The target is 2-amino-4-hydroxy-6-hydroxymethyldihydropteridine diphosphokinase from a Pseudomonadota bacterium.

Target sequence: MARIYIGVGSNIDREHNIASGVAALKNRFGDLIISSIYANAPVGFEGDDFYNLVVGFDNDSGANGIVDALKTIESAHGRKHTEAKYSSRRLDLDLLTYGSQVAHNNKFSIPREDILKYAFVLKPLAEIAPDTQHPVLGATYRALWADFSDKEPILRDVSDRFDFAHFDPKSPSVIVEHKVSGTV

Starting minibinder: MSSEFARKIRELLNGRGNIDDFLRIRREMMEAAESGQASNEDIFSSEIRRLLRQALRQIRRQERQERRQ

Predicted structure:
């Protein structure tokens, strides 16, 4: 049994695809640890934001088994690859880590380099796994986030647009308030 | 092999690189481990992991300075 972290992102029908993607992950893998959801707003103009989060869960299928399942879920959310080609991100599911494993091959590279490159990956990962050590560096995600230099653009927390406990496919963007008793 | 990677990482510590250079060196290390050219224990020794952390911190300091300009 290993702890797995998955990066989740979308920039097309973001509220729906994030909610549906998280629901699919929960159906496939069971109970999830879900980070806050962040928007990466363009600096100085209006434009399409990505919504990004990280989810965690325990599984023993191995990294290949996880990637295969992620590809299946992605395919269910993004059908016509040849039309909205490589820029279309209805749902993007990336294997970030599989326990403390270090591996690099044609299917995946873990720990994923995005963890060190992008605030929209590292911030939510550090939020739900602050004391977990990066498998290569040995530093905790809390420490890596504290040193992260490029925290611009400012990530906006848009979690209040989502209610995974009461997900409604017709109105996934309709949000109930965060539970007050749930301390962050 | 491990001394080659340590040398490359030390160049980053001397301010001669950015995050893309760091990630490229990391990819090369992971490829060497996968191909069997060196063991994971040799490539990702405590010394190498320490150097990687130091190099990353140096790169982060440089990035912060560039933003202030």
């Amino acid at each position: 049994m290993a702890r797995i972290y998955i990066g989740v992102g979308s920039n097309i029908d973001r509220e729906h695809n994030i909610a549906s993607g998280v629901a699919a992950l929960k159906n496939r893998f069971g109970d999830l640890i879900i980070s806050s959801i962040y928007a990466n707003a363009p600096v100085g103009f209006e434009g399409d934001d990505f919504y990004n989060l990280v989810v965690g869960f325990d599984n023993d299928s191995g990294a290949n088994g996880i990637v295969d399942a992620l590809k299946t879920i992605e395919s269910a959310h993004g059908r016509k690859h040849t039309e909205a080609k490589y820029s279309s991100r209805r749902l993007d599911l990336d294997l970030l880590t599989y326990g403390s494993q270090v591996a690099h091959n044609n299917k995946f590279s873990i720990p994923r380099e995005d963890i060190l490159k992008y605030a929209f990956v590292l911030k939510p990962l550090a939020e739900i796994a602050p004391d977990t050590q990066h498998p290569v560096l040995g530093a905790t995600y809390r420490a890596l986030w504290a040193d992260f230099s490029d925290k611009e653009p400012i990530l906006r927390d848009v979690s209040d647009r989502f209610d995974f406990a009461h997900f409604d496919p017709k109105s996934p963007s309709v949000i109930v308030e965060h539970k007050v008793s749930g301390t962050v | 092999m491990s001394s080659e990677f340590a040398r490359k990482i030390r160049e980053l510590l001397n301010g001669r690189g950015n995050i893309d250079d760091f990630l490229r060196i990391r990819r090369e290390m992971m490829e060497a481990a996968e191909s069997g050219q060196a063991s994971n224990e040799d490539i990702f020794s405590s010394e190498i992991r320490r150097l990687l952390r130091q190099a990353l911190r140096q790169i982060r300091r440089q990035e912060r300075q560039e933003r202030r300009q």

All structures here are computer models, and every effect on binding is predicted from them rather than measured.

R27Y, in the binder's second helix, is predicted to diminish binding. The arginine forms a salt bridge with target E113, and the mutant cannot be placed reliably on the target. Tyrosine has no positive charge, which suggests that the pairing matters. The starting design remains the parent.

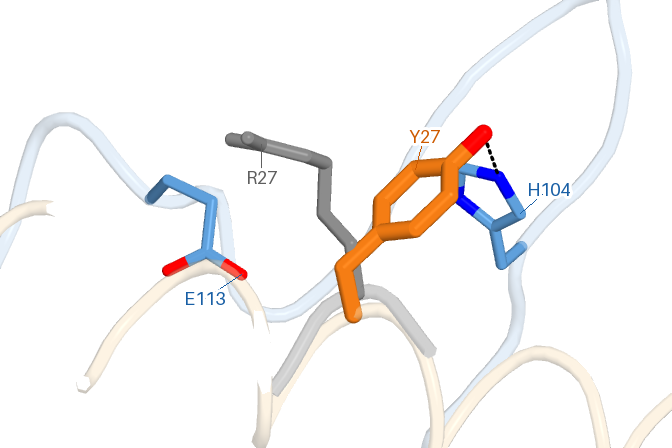
R27Y near target H104 and E113, with the old side chain gray, the new one orange and target residues blue. Throughout, dashed lines are the polar contacts of just the one model drawn; the description keeps to bonds found in a majority of the models.

Together, E31R, L52V, R60K and R67E are predicted to be severely damaging. In the parent, E31 rests against target H104 and L52 against target L137, while R60 hydrogen-bonds to the target's L116 backbone and lies against F148. The mutant's binding mode is uncertain. Lysine may not reproduce arginine's hydrogen-bond geometry, but no substitution can be blamed individually.

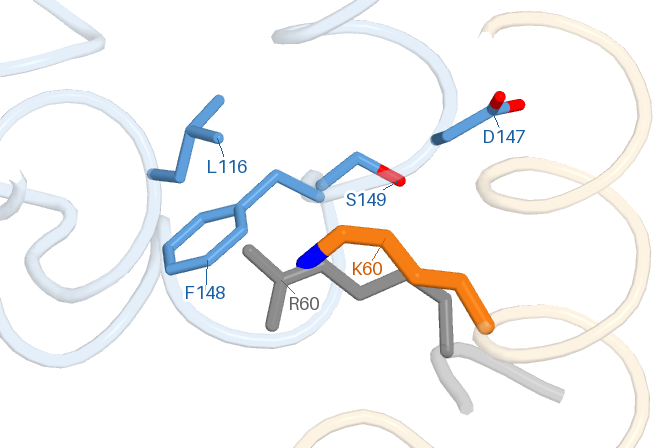
R60K beside target L116, D147, F148 and S149.

E31Q is predicted to be tolerated, with no gain, so the parent stays. This second-helix side chain goes from resting on target H104 to grazing it. Its negative charge appears dispensable.

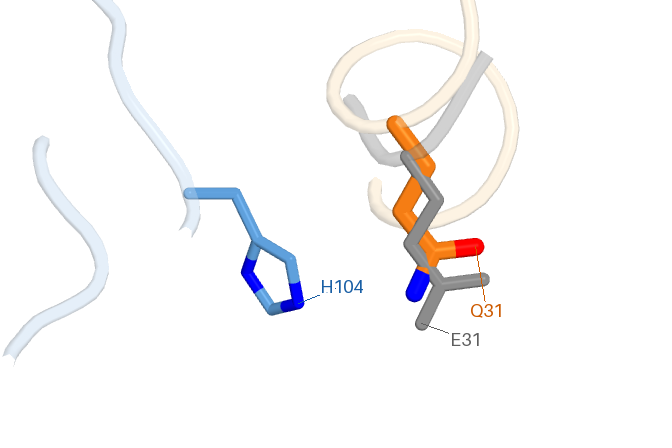
E31Q next to target H104.

The combination of D20P, E31A, E34D and F44T is strongly disfavored by the calculation, and no dependable complex emerges. The parent's D20 pairs with target K117, E31 and E34 meet target H104, and loop residue F44 covers target V102 and V136. A lost salt bridge, a proline in a helix and a smaller hydrophobic surface are all plausible costs.

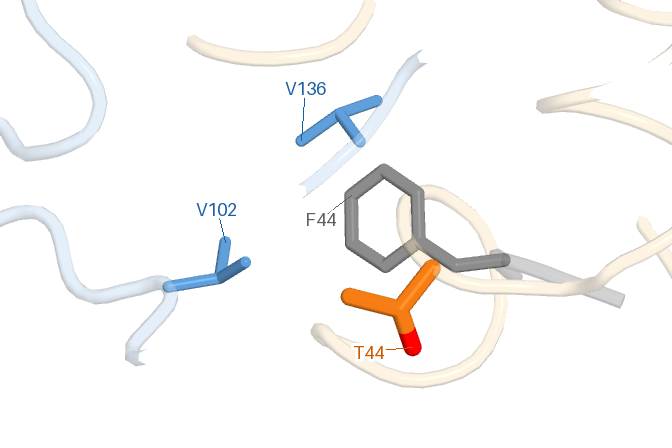
F44T with target V102 and V136.

E34H with R60T is predicted to diminish binding sharply. The substitutions replace a neighbor of target H104 and the third-helix arginine that reaches the target's L116 backbone. Threonine is probably too short for that hydrogen bond, though the mutant's placement is unreliable and E34H may contribute.

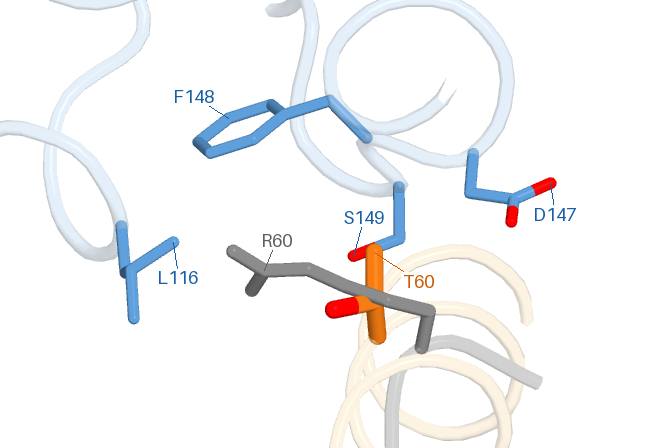
R60T laid onto the parent's pose, near target L116, D147, F148 and S149.

E31S leaves predicted binding about unchanged and is not kept. Serine only brushes target H104, where glutamate sat closely. Elsewhere, binder R67 gains a hydrogen bond to target S149, and binder L23 loses touch with target E113. Position 31 again seems undemanding.

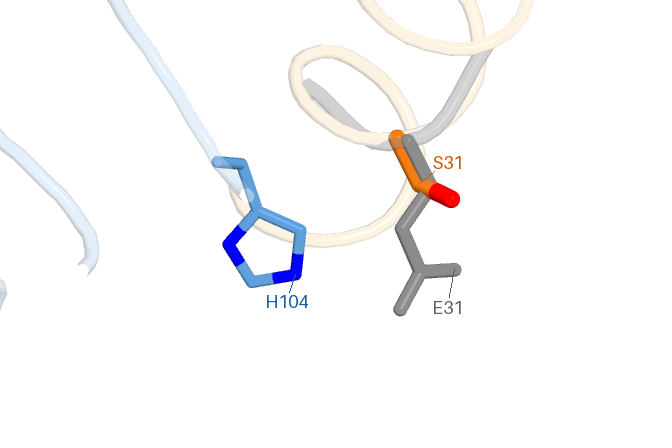
E31S next to target H104.

N40Q is predicted to boost binding greatly. In the loop between the binder's second and third helices, asparagine makes no lasting contact, whereas glutamine lies against target V102. The extra methylene probably lets the side chain reach this nonpolar residue while keeping a polar tip. This mutant becomes the parent.

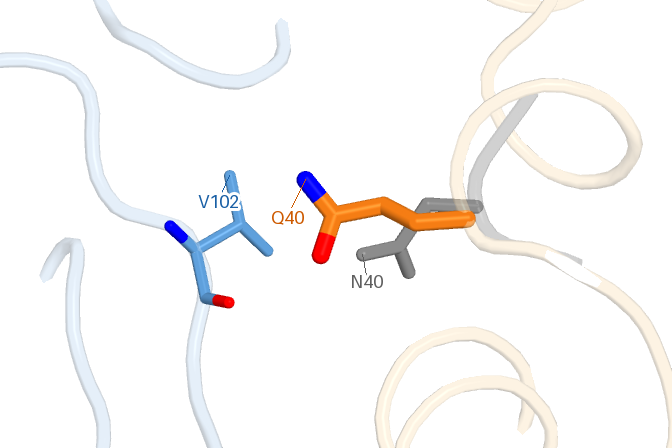
N40Q beside target V102.

The mutant carrying D20E, R49M, E63N and R67K is heavily disfavored by the calculation and has no well-defined binding mode. The parent's D20 and R67 form salt bridges with target K117 and D150, E63 hydrogen-bonds to target S149, and R49 to the target backbone at P135 and V136. Methionine's side chain cannot donate such bonds, but its share of the loss is unknown.

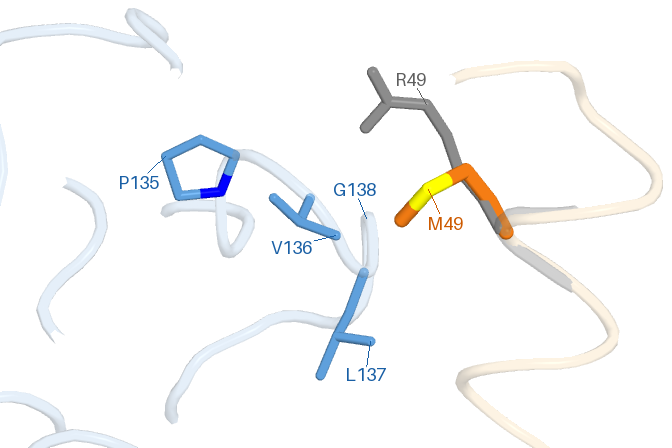
R49M laid onto the parent's pose, near target P135, V136, L137 and G138.

E31L, Q40S, L56K and R60H are jointly predicted to be very damaging. They shorten the residue that reaches target V102, remove the arginine bonded to the target's L116 backbone, and put a charge near target L116, L137 and L144, which binder L56 only skims. Any of these could hurt, and the modelled complex is too uncertain to say which.

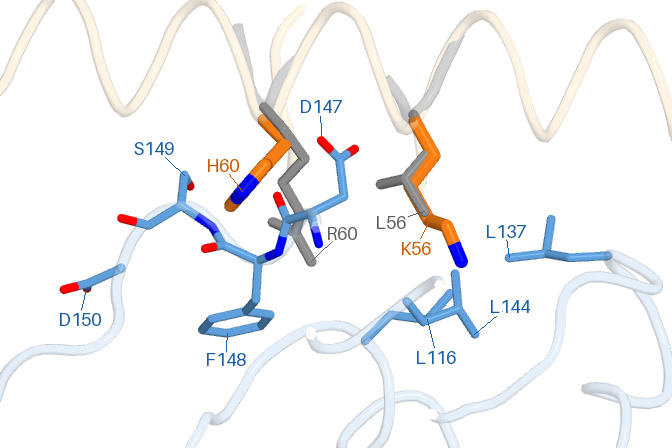
R60H and L56K laid onto the parent's pose, near target L116, L137, L144 and F148.

The calculation strongly disfavors the set I19R, F44W, R53M and L56E. The binder adopts a different pose. Position 44 moves from target V102 and V136 to L137 and A139, and position 53 trades its hydrogen bond to the target's L137 backbone for contact with L116, H134 and V136. Binder E56 meets target V136, while binder R19 finds no steady partner. The new contacts apparently do not make up for the old.

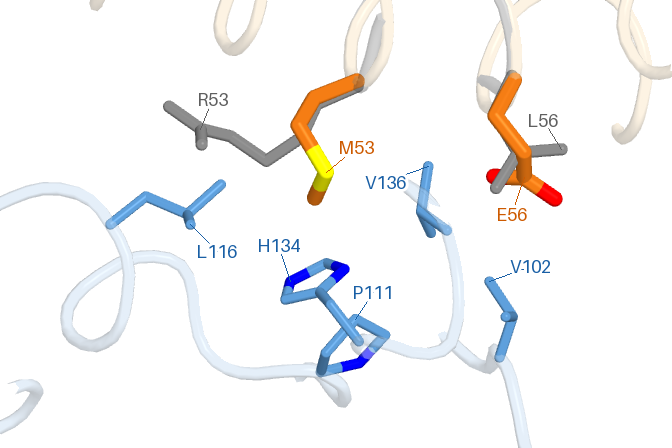
R53M and L56E near target L116, H134 and V136, with the parent laid onto the new pose.

R49Q alone is predicted to diminish binding greatly. In the third helix, glutamine keeps the hydrogen bond to the target's V136 backbone and adds contact with L137, but loses the bond to P135. Although a few contacts appear elsewhere, binder R60 no longer lies against target D147, and binder R64 loses its salt bridge to that residue. In this parent, the losses seem to outweigh the gains.

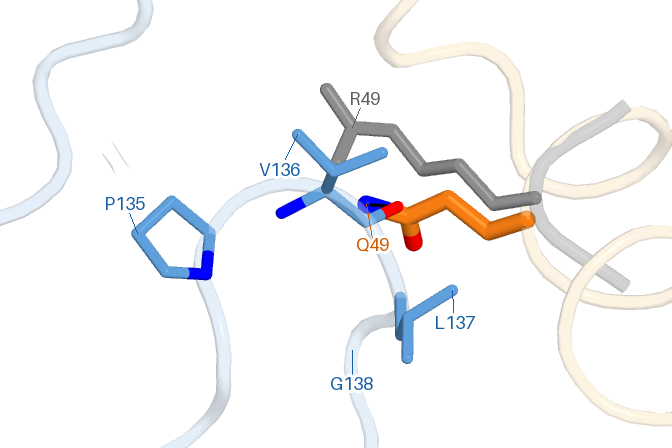
R49Q beside target P135, V136, L137 and G138.

M30Q, in the second helix, is predicted to be highly damaging. Glutamine sits against target V102 and H104 as methionine did, and binder E34 gains contact with target A103. These contacts do not explain the drop, though an amide partly buried without hydrogen-bond partners could be costly.

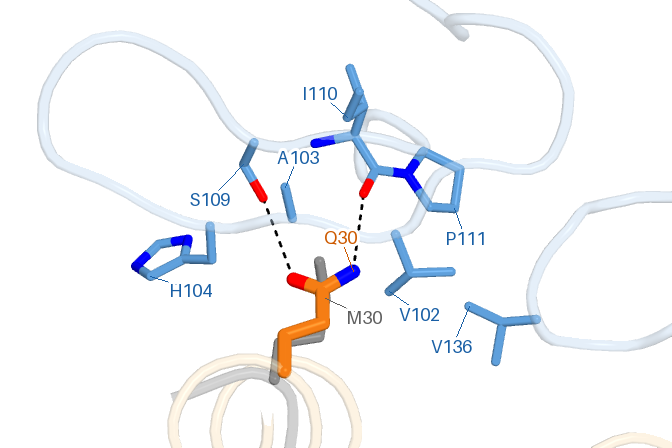
M30Q among target V102, H104, S109, I110 and P111.

Pairing E11A with R49Q is strongly disfavored by the calculation. Position 11, in the first helix, has no steady target contact in either form. Binder Q49 again bonds to the target backbone at V136 but not P135, a likely weakness. The salt bridge to target D147 passes from binder R64 to R57.

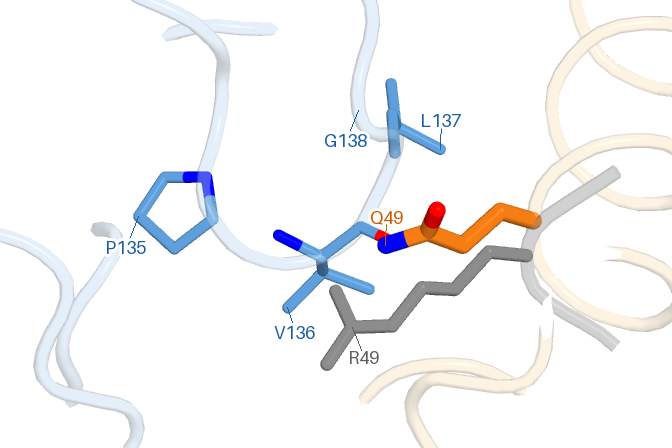
R49Q with target residues P135 through G138.

R26V with R49Q is predicted to be advantageous. Valine gives up the second-helix arginine's hydrogen bond to the target's P111 backbone and only grazes V136. Binder Q49 now bonds to the backbone of both target P135 and V136, and binder R27, L52 and E63 gain packing against target H104, L137 and S149, respectively. Since R49Q alone is disfavored, R26V makes the difference here, perhaps because a smaller side chain lets the helices settle. Both substitutions are carried forward.

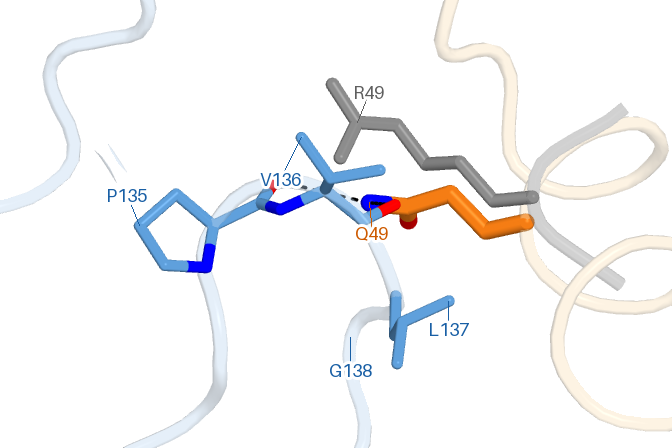
R49Q alongside target P135, V136, L137 and G138.

I19L, M30Q, E34D and S45T together are predicted to boost binding. Position 19 goes from skimming target L116 to resting on K117. Binder Q30 keeps the contacts with target V102 and H104, and this time hydrogen-bonds to S109 and the backbone of I110 and P111. Binder D34 retains the backbone bond to target H104, adding a bond to N105 and contact with A103. Position 45 still has no steady partner. The credit belongs to the group, and all four enter the parent.

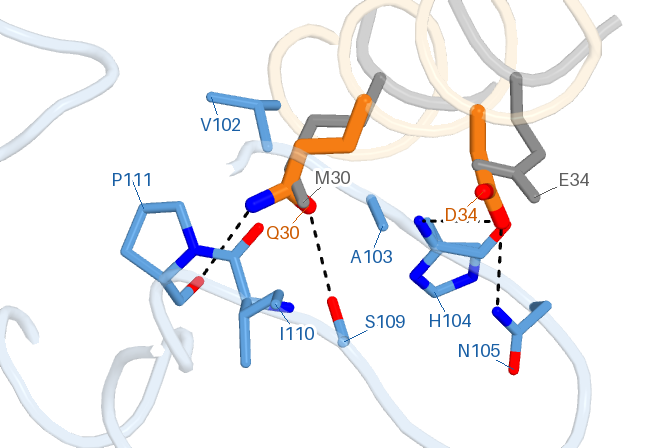
M30Q and E34D among target V102, H104, N105, S109, I110 and P111.

The reversion Q30M is predicted to be tolerated, with no clear change, so Q30 stays. Methionine exchanges the hydrogen bonds for packing against target I110 and V136, while still meeting V102 and H104. The site seems to accept a nonpolar side chain or a well-partnered amide about equally, so M30Q probably does not account for the preceding gain.

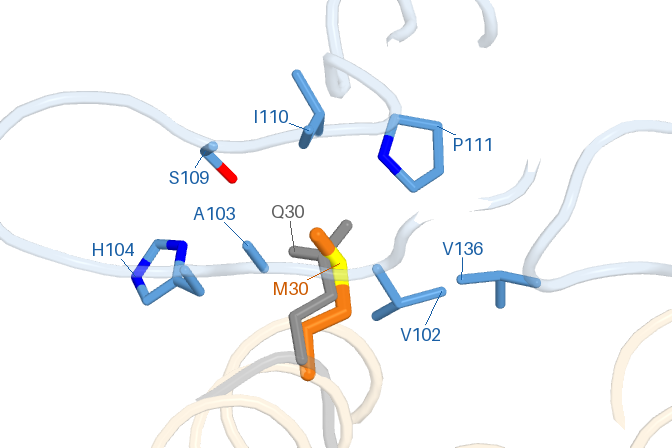
Q30M among target V102, H104, I110 and V136.

L23K plus Q49F is predicted to be severely damaging, and the mutant finds no reliable orientation. The parent's L23 lies against target E113 and K117, where a lysine might be repelled by the latter. Phenylalanine cannot supply glutamine's side-chain bonds to the target's P135 and V136 backbone. Either substitution could be responsible.

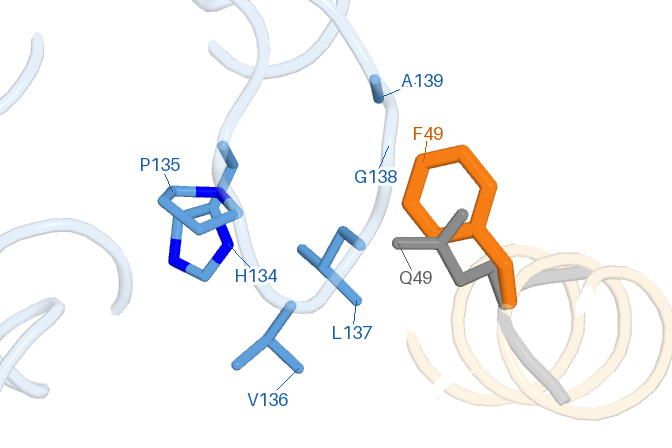
Q49F laid onto the parent's pose, near target residues H134 through A139.

R24A is neutral in the calculation and is not retained. Neither side chain at this second-helix position holds a steady contact with the target, which fits the lack of effect.

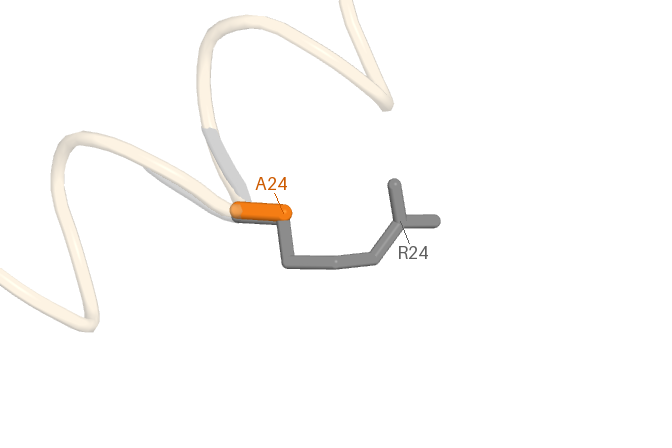
R24A, with no target residue close enough to be drawn.

The best design carries I19L, R26V, M30Q, E34D, N40Q, S45T and R49Q. Its interface is modelled with confidence, and it is predicted to bind far better than the starting design.

Final sequence: MSSEFARKIRELLNGRGNLDDFLRIVREMQEAADSGQASQEDIFTSEIQRLLRQALRQIRRQERQERRQ

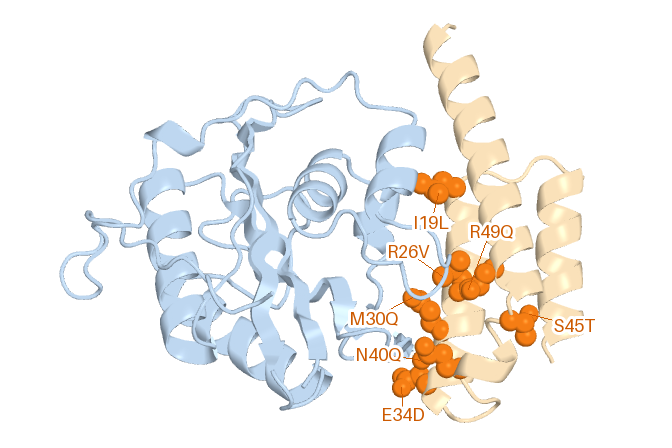
The final complex, with the target pale blue, the binder pale orange and side chains that differ from the start as orange spheres.

The predictions favor a binder that covers target V102, V136 and L137 while hydrogen-bonding to the nearby backbone. In the binder's loop, glutamine at 40 gives the clearest single gain, and F44 spans the two target valines. Along the second helix, the favored design has leucines at 19 and 23 against target K117, arginine at 27 for target E113, and aspartate at 34 for target H104 and N105. Position 30 takes methionine, or glutamine if its amide finds partners. In the third helix, position 49 does best with a donor reaching the backbone of both target P135 and V136: arginine, or glutamine when accompanied by V26. Binder R53, R60 and R64 add further backbone bonds, though none is tested alone.

Binder positions 24 and 31 appear to leave room for variation. The calculation disfavors tyrosine at 27 and glutamines at 30 or 49 with missing hydrogen bonds. With less certainty about the cause, it also argues against combinations that replace R60, make position 49 nonpolar, or put charges in place of L23 or L56.